# Designing a minibinder against a DUF2237 protein

The target is a DUF2237 domain-containing protein from Pseudomonadota.

Target sequence: MCYEKNALNVLETKLQPCSINPLTGFYRDGYCKTFNNDVGQHIICSEMNQAFLDFSKTRGNDLITAVPEYNFRGLTPGDRWCLCADRWIEAFNNNIAPTVVLESTNIKMLEKIDFNTLKKFGIEFQNLN

Starting binder: QPSVFQTEAEEEEFEAFANEAERKYGAEFQRLRKELGDSPAGRQLDRAYTALMQSLIGKKVQEILEKRARRQ

A model of the two together, with the target as the first chain:
Amino acid sequence: MCYEKNALNVLETKLQPCSINPLTGFYRDGYCKTFNNDVGQHIICSEMNQAFLDFSKTRGNDLITAVPEYNFRGLTPGDRWCLCADRWIEAFNNNIAPTVVLESTNIKMLEKIDFNTLKKFGIEFQNLN
Amino acid sequence: QPSVFQTEAEEEEFEAFANEAERKYGAEFQRLRKELGDSPAGRQLDRAYTALMQSLIGKKVQEILEKRARRQ
């Protein structure tokens, strides 16, 4: 089993940290890194908004309520978090997917969604025009 | 966005710990997960394993950060 020291993002550059406050990632190291036993694939760095948080809660993924035993304080709008890939895809299919930080999103996300579609949600490209 | 780890040594300490934790618990998880498949029990196992690993690994991250703070 190997920790992804040299992981790449969806832009094919070195994966950047997603967030250290809140401290995110399957490894709680701030990176959207994954491995075989991360069945949720916590690989897409998303910037939270209230609409998504409410939607996610109704879908059985409560990111609002604190879980002190996991050192998880709950998320609020503006927080960045390594979401499970399928949870982001579910939100996308319901037209409520949050903004994505492409530099901090693991390249493995492209196994779930094509780059041109994902790019439209990228904070890096939303203000290009 | 700043990295959790400021030095290669900190990242290597964390990597060694994470790899050892996965070695210790990962094989049994893989065996049980394969046996349980796409069942409610399998999903409960996924959650339990995730909670265990995040608890163990999260404590190590905090230890590294606390060591840095005391040194400074």

Every structure and outcome here is a computational prediction, not a measurement.

## Trial 1

Would the binder swaps E8P, N19D and A51S hurt binding? Yes, predicted binding worsens. Neither version docks convincingly, so contacts cannot say why, though a proline at position 8 may strain the first helix. The starting design remains the current lead.

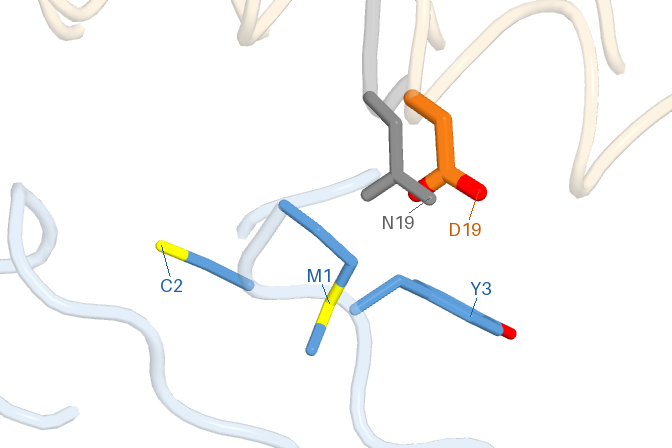
N19D near target M1, C2 and Y3, with the old side chain gray, the new one orange and target residues blue. Throughout, dashed lines are the polar contacts of just the one model drawn; the description keeps to bonds found in a majority of the models.

## Trial 2

Do E11Y and E22W weaken or strengthen the grip? They weaken it, in the model. Two acidic side chains on the first helix become bulky aromatics, but with no reliable pose before or after, the cause stays open.

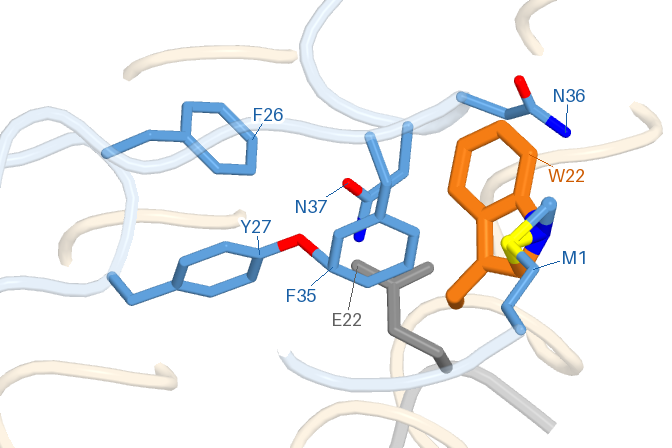
E22W with target M1, F26, Y27, F35, N36 and N37.

## Trial 3

Are V4P and F14M helpful, neutral or detrimental? Detrimental to predicted affinity. One stiffens the binder's opening loop and the other removes a ring from the first helix. Docking remains too uncertain to blame either.

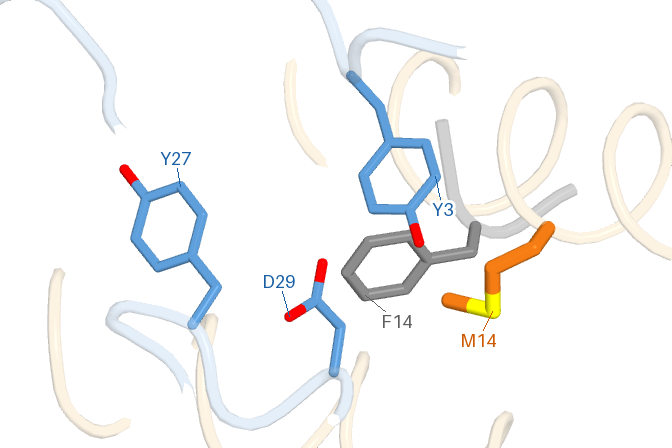
F14M with target Y3, Y27 and D29.

## Trial 4

Does the E11D and Q30R variant lose affinity? Yes, it is predicted to. Shortening an acid and adding a positive charge on the first helix yields no trustworthy interface to interpret.

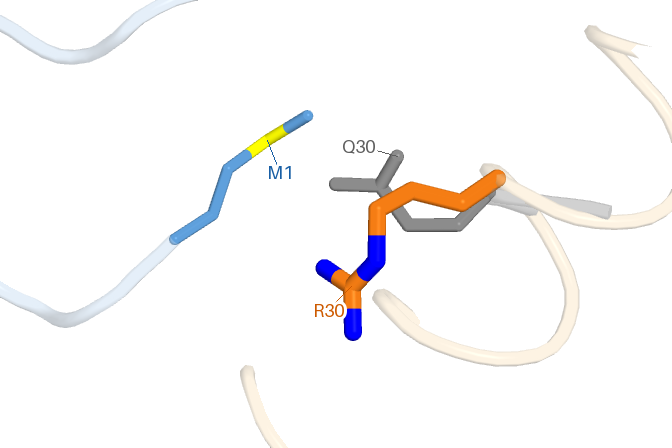
Q30R near target M1, with the old binder overlaid on the new pose.

## Trial 5

Would Q30A and Q54D disrupt binding? Yes, computed binding suffers. Each helix gives up a glutamine for something shorter, and the binder still has no settled position on the target.

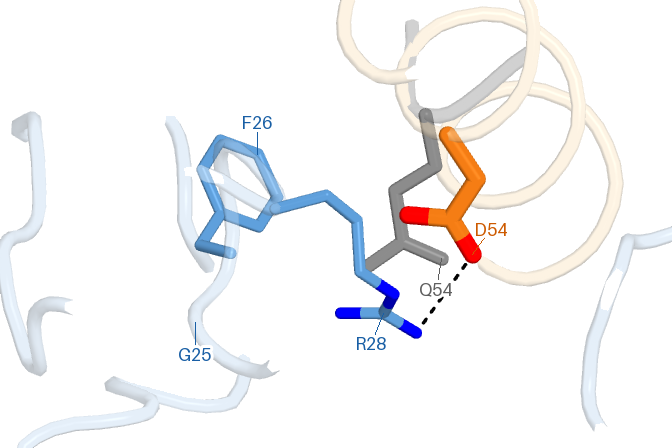
Q54D with target G25, F26 and R28.

## Trial 6

Do S3P and F29Y loosen or tighten the grip? They tighten it in the prediction, and this becomes the current lead.

A credible pose appears. In the binder's loop, P3 grazes target P17 and Y31, while Y29 on the first helix rests against target N37. Proline may steady the loop, and tyrosine's hydroxyl may suit that polar neighbor, but their contributions cannot be separated.

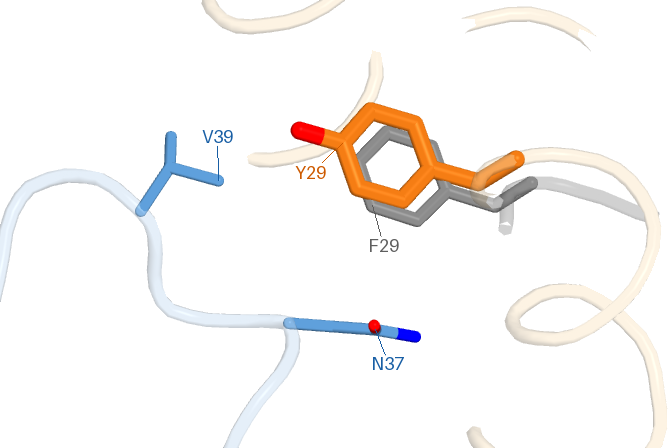
F29Y with target N37 and V39.

## Trial 7

How do F14Y and Q62K affect affinity? They are predicted to be neutral, so the current lead stays.

On the first helix, F14 lies against target Y3, Y27 and D29. Tyrosine gives up Y27 but hydrogen-bonds to D29. On the second helix, K62 makes fuller contact with target L23 than glutamine does, while binder M53 and Q54 lose target F26. Gains and losses may cancel.

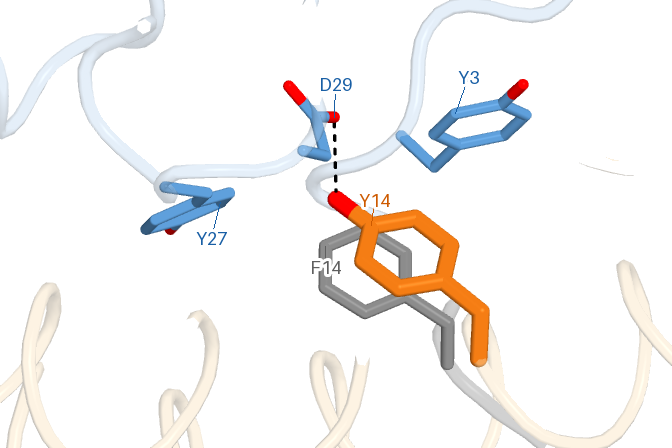
F14Y with target Y3, Y27 and D29.

## Trial 8

Do E11R and V61R cost affinity? Yes, the predicted loss is large, and the pose becomes unreliable.

In the current lead, E11 only brushes target K5, and V61 on the second helix nestles against target L23 and D29. Arginine could repel the lysine in the first spot or crowd the second.

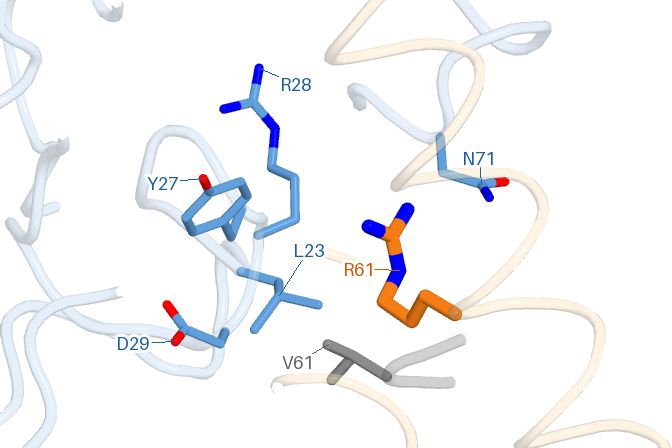
V61R with target L23, Y27, R28, D29 and N71.

## Trial 9

Would I57F and V61A disrupt binding? No, predicted binding improves greatly, making this the current lead.

Binder I57 touches only target Y27, whereas phenylalanine reaches both F26 and Y27, an aromatic pair well suited to another ring. One helical turn away, A61 keeps target D29 but lets go of L23. The smaller residue may help the ring settle, though neither swap is tested alone.

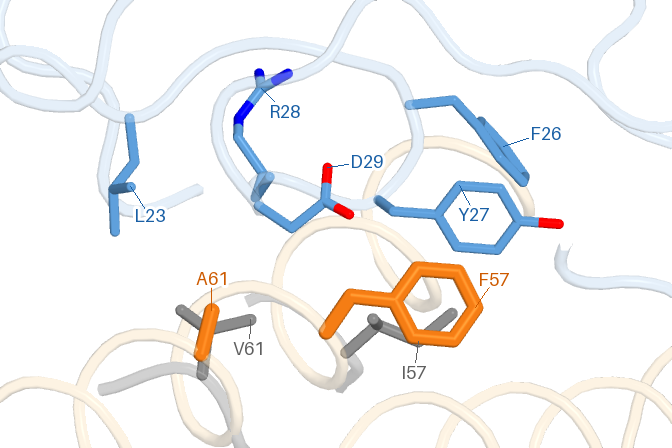
I57F and V61A with target L23, F26, Y27, R28 and D29.

## Trial 10

Do P3W, Y29S and Q30L weaken or strengthen the grip? They weaken it sharply in the model.

W3 leans on target P17 and I20, but binder V4 loses its backbone hydrogen bond to target Y31. Binder Y29 and Q30 both contact target N37, Q30 through a hydrogen bond, and neither replacement holds onto the target. Serine is probably too short, and leucine's side chain cannot hydrogen-bond.

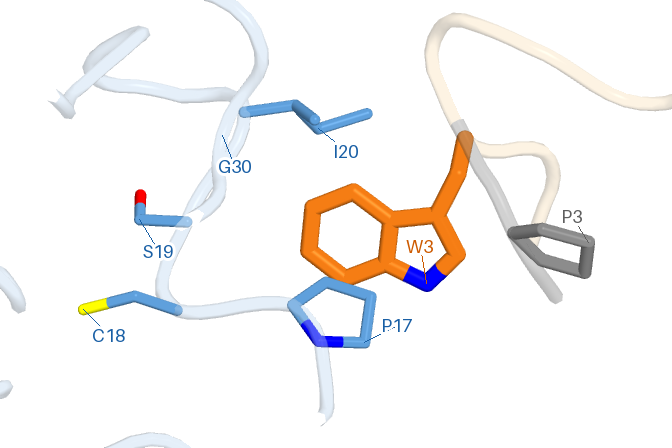
P3W with target P17, C18, S19, I20 and G30, the old binder overlaid on the new pose.

## Trial 11

Are P3H and M53F helpful, neutral or detrimental? Detrimental, by the prediction.

On the second helix, F53 meets target F26 and N37, where methionine only skims F26. But H3 trades light contact with target P17 and Y31 for a glance at I20, and binder V4 again loses its bond to Y31. The loop's losses may outweigh the new ring.

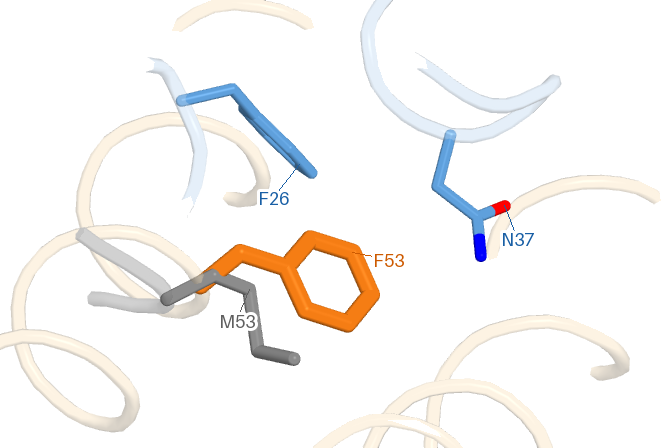
M53F with target F26 and N37.

## Trial 12

Does the P3K, V4L and F14N variant lose affinity? No, it gains predicted affinity and becomes the current lead.

K3 stays at the fringe. Like valine, L4 contacts target I20 and D29, but it exchanges P17 and Y31, hydrogen bond included, for greasy L23. N14 abandons phenylalanine's aromatic contacts and hydrogen-bonds to target D29. A better leucine fit could explain the gain, since Y14 makes a bond to D29 in trial 7 without a net benefit.

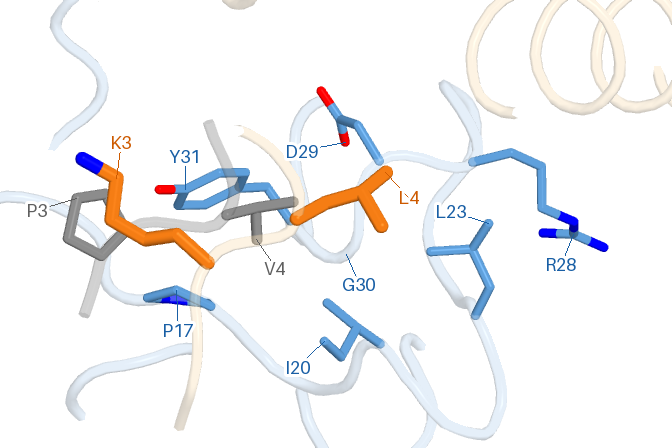
V4L and P3K with target P17, I20, L23, R28, D29, G30 and Y31.

## Trial 13

Would L4Y and E15Q disrupt binding? Yes, severely, in the model.

Y4 keeps target I20 and L23 but loses D29. On the first helix, E15 lies along target M1, Y3 and K5, and neutral glutamine drops the lysine, perhaps for want of charge attraction. Hydrogen bonds from binder N14 and N19 also vanish.

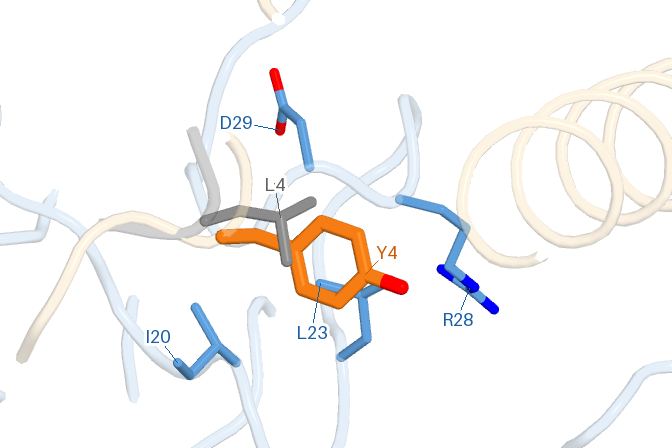
L4Y with target I20, L23, R28 and D29.

## Trial 14

Do E22L, M53S and Q54N loosen or tighten the grip? The predicted grip is far looser, with no dependable pose.

Binder E22 normally touches target C2 and F35 and hydrogen-bonds to N37, a bond leucine cannot make. Binder M53 and Q54 cover target F26, and Q54 also bonds to R28. Their shorter replacements may not reach.

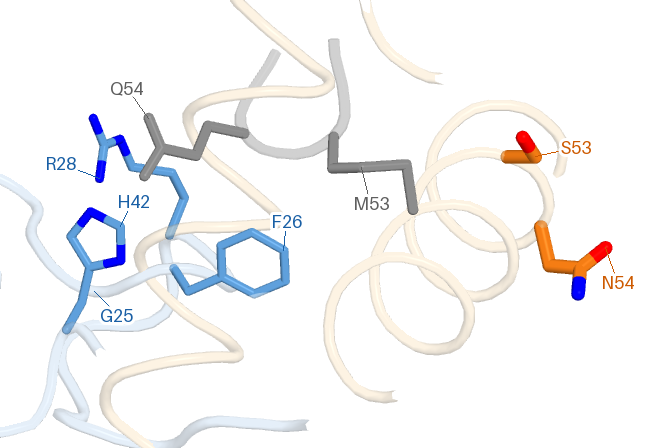
Q54N and M53S with target G25, F26, R28 and H42, the variant overlaid on the earlier pose.

## Trial 15

What do F5Y and Q30Y do to affinity? Predicted affinity is essentially unchanged, and the current lead stays.

Either ring at loop position 5 just grazes target D29. Like glutamine, Y30 contacts target N37, now hydrogen-bonding to its backbone, and it adds N36. This site seems to accept a larger side chain that can still bond.

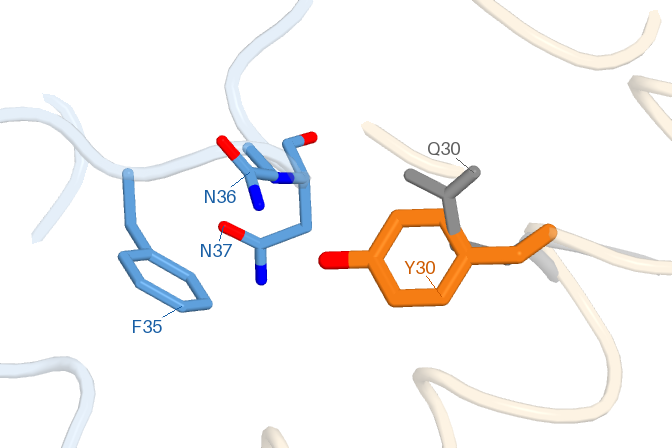
Q30Y with target F35, N36 and N37.

## Trial 16

Does the L4F and E15F variant lose affinity? Yes, the computed drop is large.

Both rings keep their predecessors' target neighbors: I20, L23 and D29 for F4, and M1, Y3 and K5 for F15. Yet binder Q1 and P2 slip off target P17 and I20, and binder N14 loses its hydrogen bond. The extra bulk may displace the loop, and the charge at 15 is gone again.

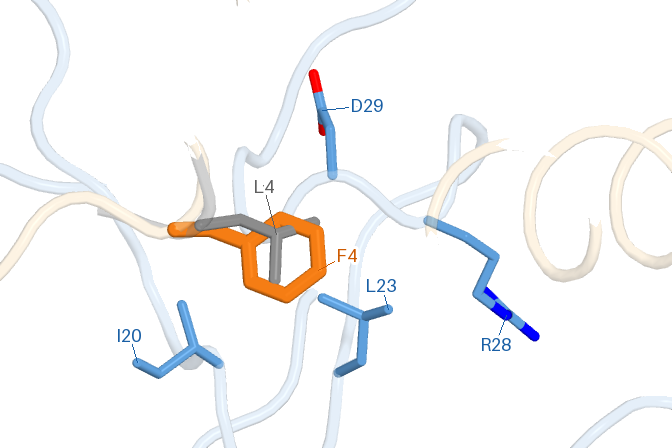
L4F with target I20, L23, R28 and D29.

## Trial 17

Would P2E and Y49F disrupt binding? Yes, predicted binding is much weaker.

Binder P2 sits against target I20, while glutamate leaves that hydrophobic residue and merely brushes P17. On the second helix, F49 retains tyrosine's contact with target N37. Binder N14 and N19 lose hydrogen bonds to target D29 and C2, so the disturbance seems to spread.

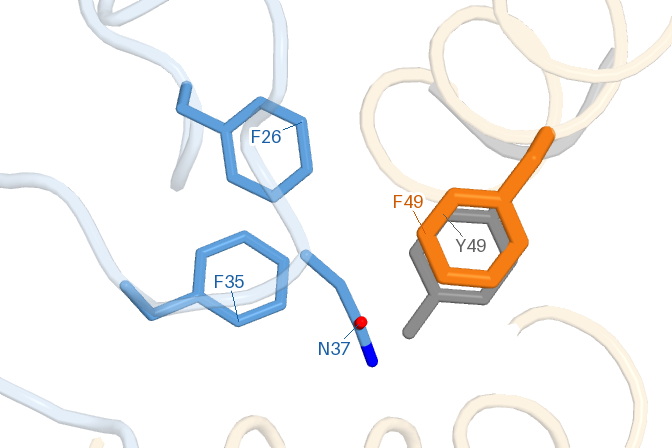
Y49F with target F26, F35 and N37.

## Trial 18

Do E15D, A18Y and F57M weaken or strengthen the grip? They greatly weaken the modelled grip and leave the docking uncertain.

Binder A18 fits against target Y3 and Y27, probably with little room for tyrosine. Methionine removes the ring facing target F26 and Y27, and aspartate has less reach toward target K5. Any of these could matter.

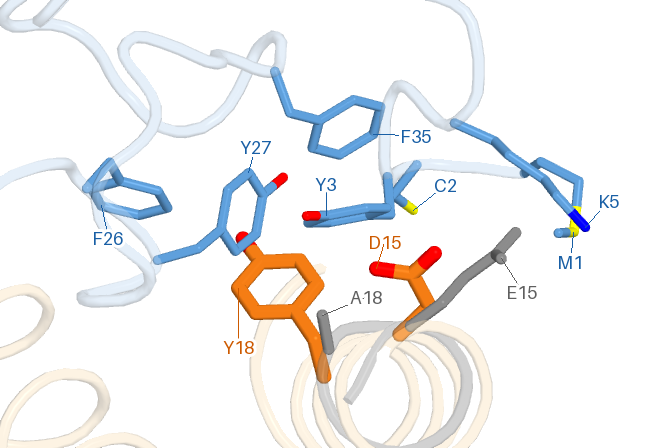
A18Y and E15D with target M1, C2, Y3, K5, F26, Y27 and F35, the variant overlaid on the earlier pose.

## Trial 19

Are L4R and A18V helpful, neutral or detrimental? Strongly detrimental in the prediction, and the pose shifts.

R4 leaves leucine's hydrophobic partners and ends up near target K14, a like charge. V18 still touches target Y3 and Y27, but binder N19 loses its bond to target C2, and binder Q1 and P2 lose their contacts.

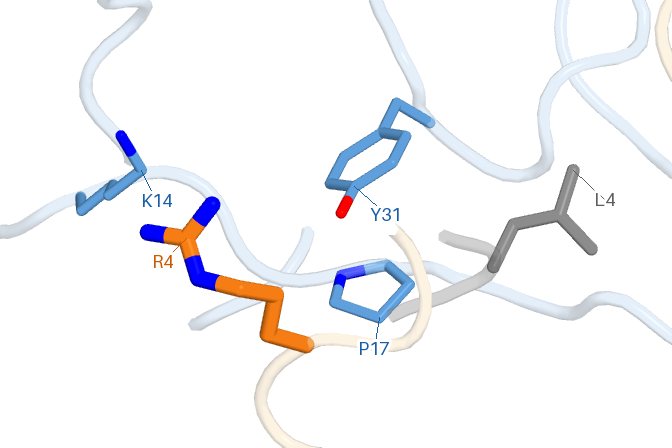
L4R with target K14, P17 and Y31, the old binder overlaid on the new pose.

## What this target wants

The best design comes from trial 12. It carries S3K, V4L, F14N, F29Y, I57F and V61A, and is predicted to bind far better than the start, with a confident interface.

Final binder: QPKLFQTEAEEEENEAFANEAERKYGAEYQRLRKELGDSPAGRQLDRAYTALMQSLFGKKAQEILEKRARRQ

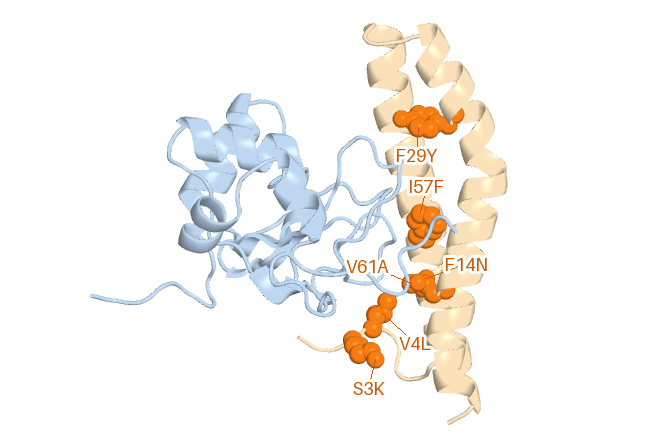
The final complex, with the target pale blue, the binder pale orange and side chains that differ from the start as orange spheres.

In the binder's loop, the predictions favor compact hydrophobic residues: P2 against target I20, and L4 against I20 and L23. On the second helix, they favor aromatic F57 against target F26 and Y27, paired with small A61, while the long side chains of M53 and Q54 cover F26 and Q54 bonds to R28.

Along the first helix, they favor acidic E15 near target K5, tiny A18 against Y3 and Y27, and hydrogen bonders: N14 to target D29, N19 to the backbone of C2 and Y3, and E22 and Q30 to N37. Binder Y29 and Y49 also flank N37.

Because swaps come in groups, the cautions are inferences. The predictions argue against rings or arginine at binder position 4, an acid at 2, extra bulk at 18, arginine at 61, replacing E15, and stripping the polar partners from target N37.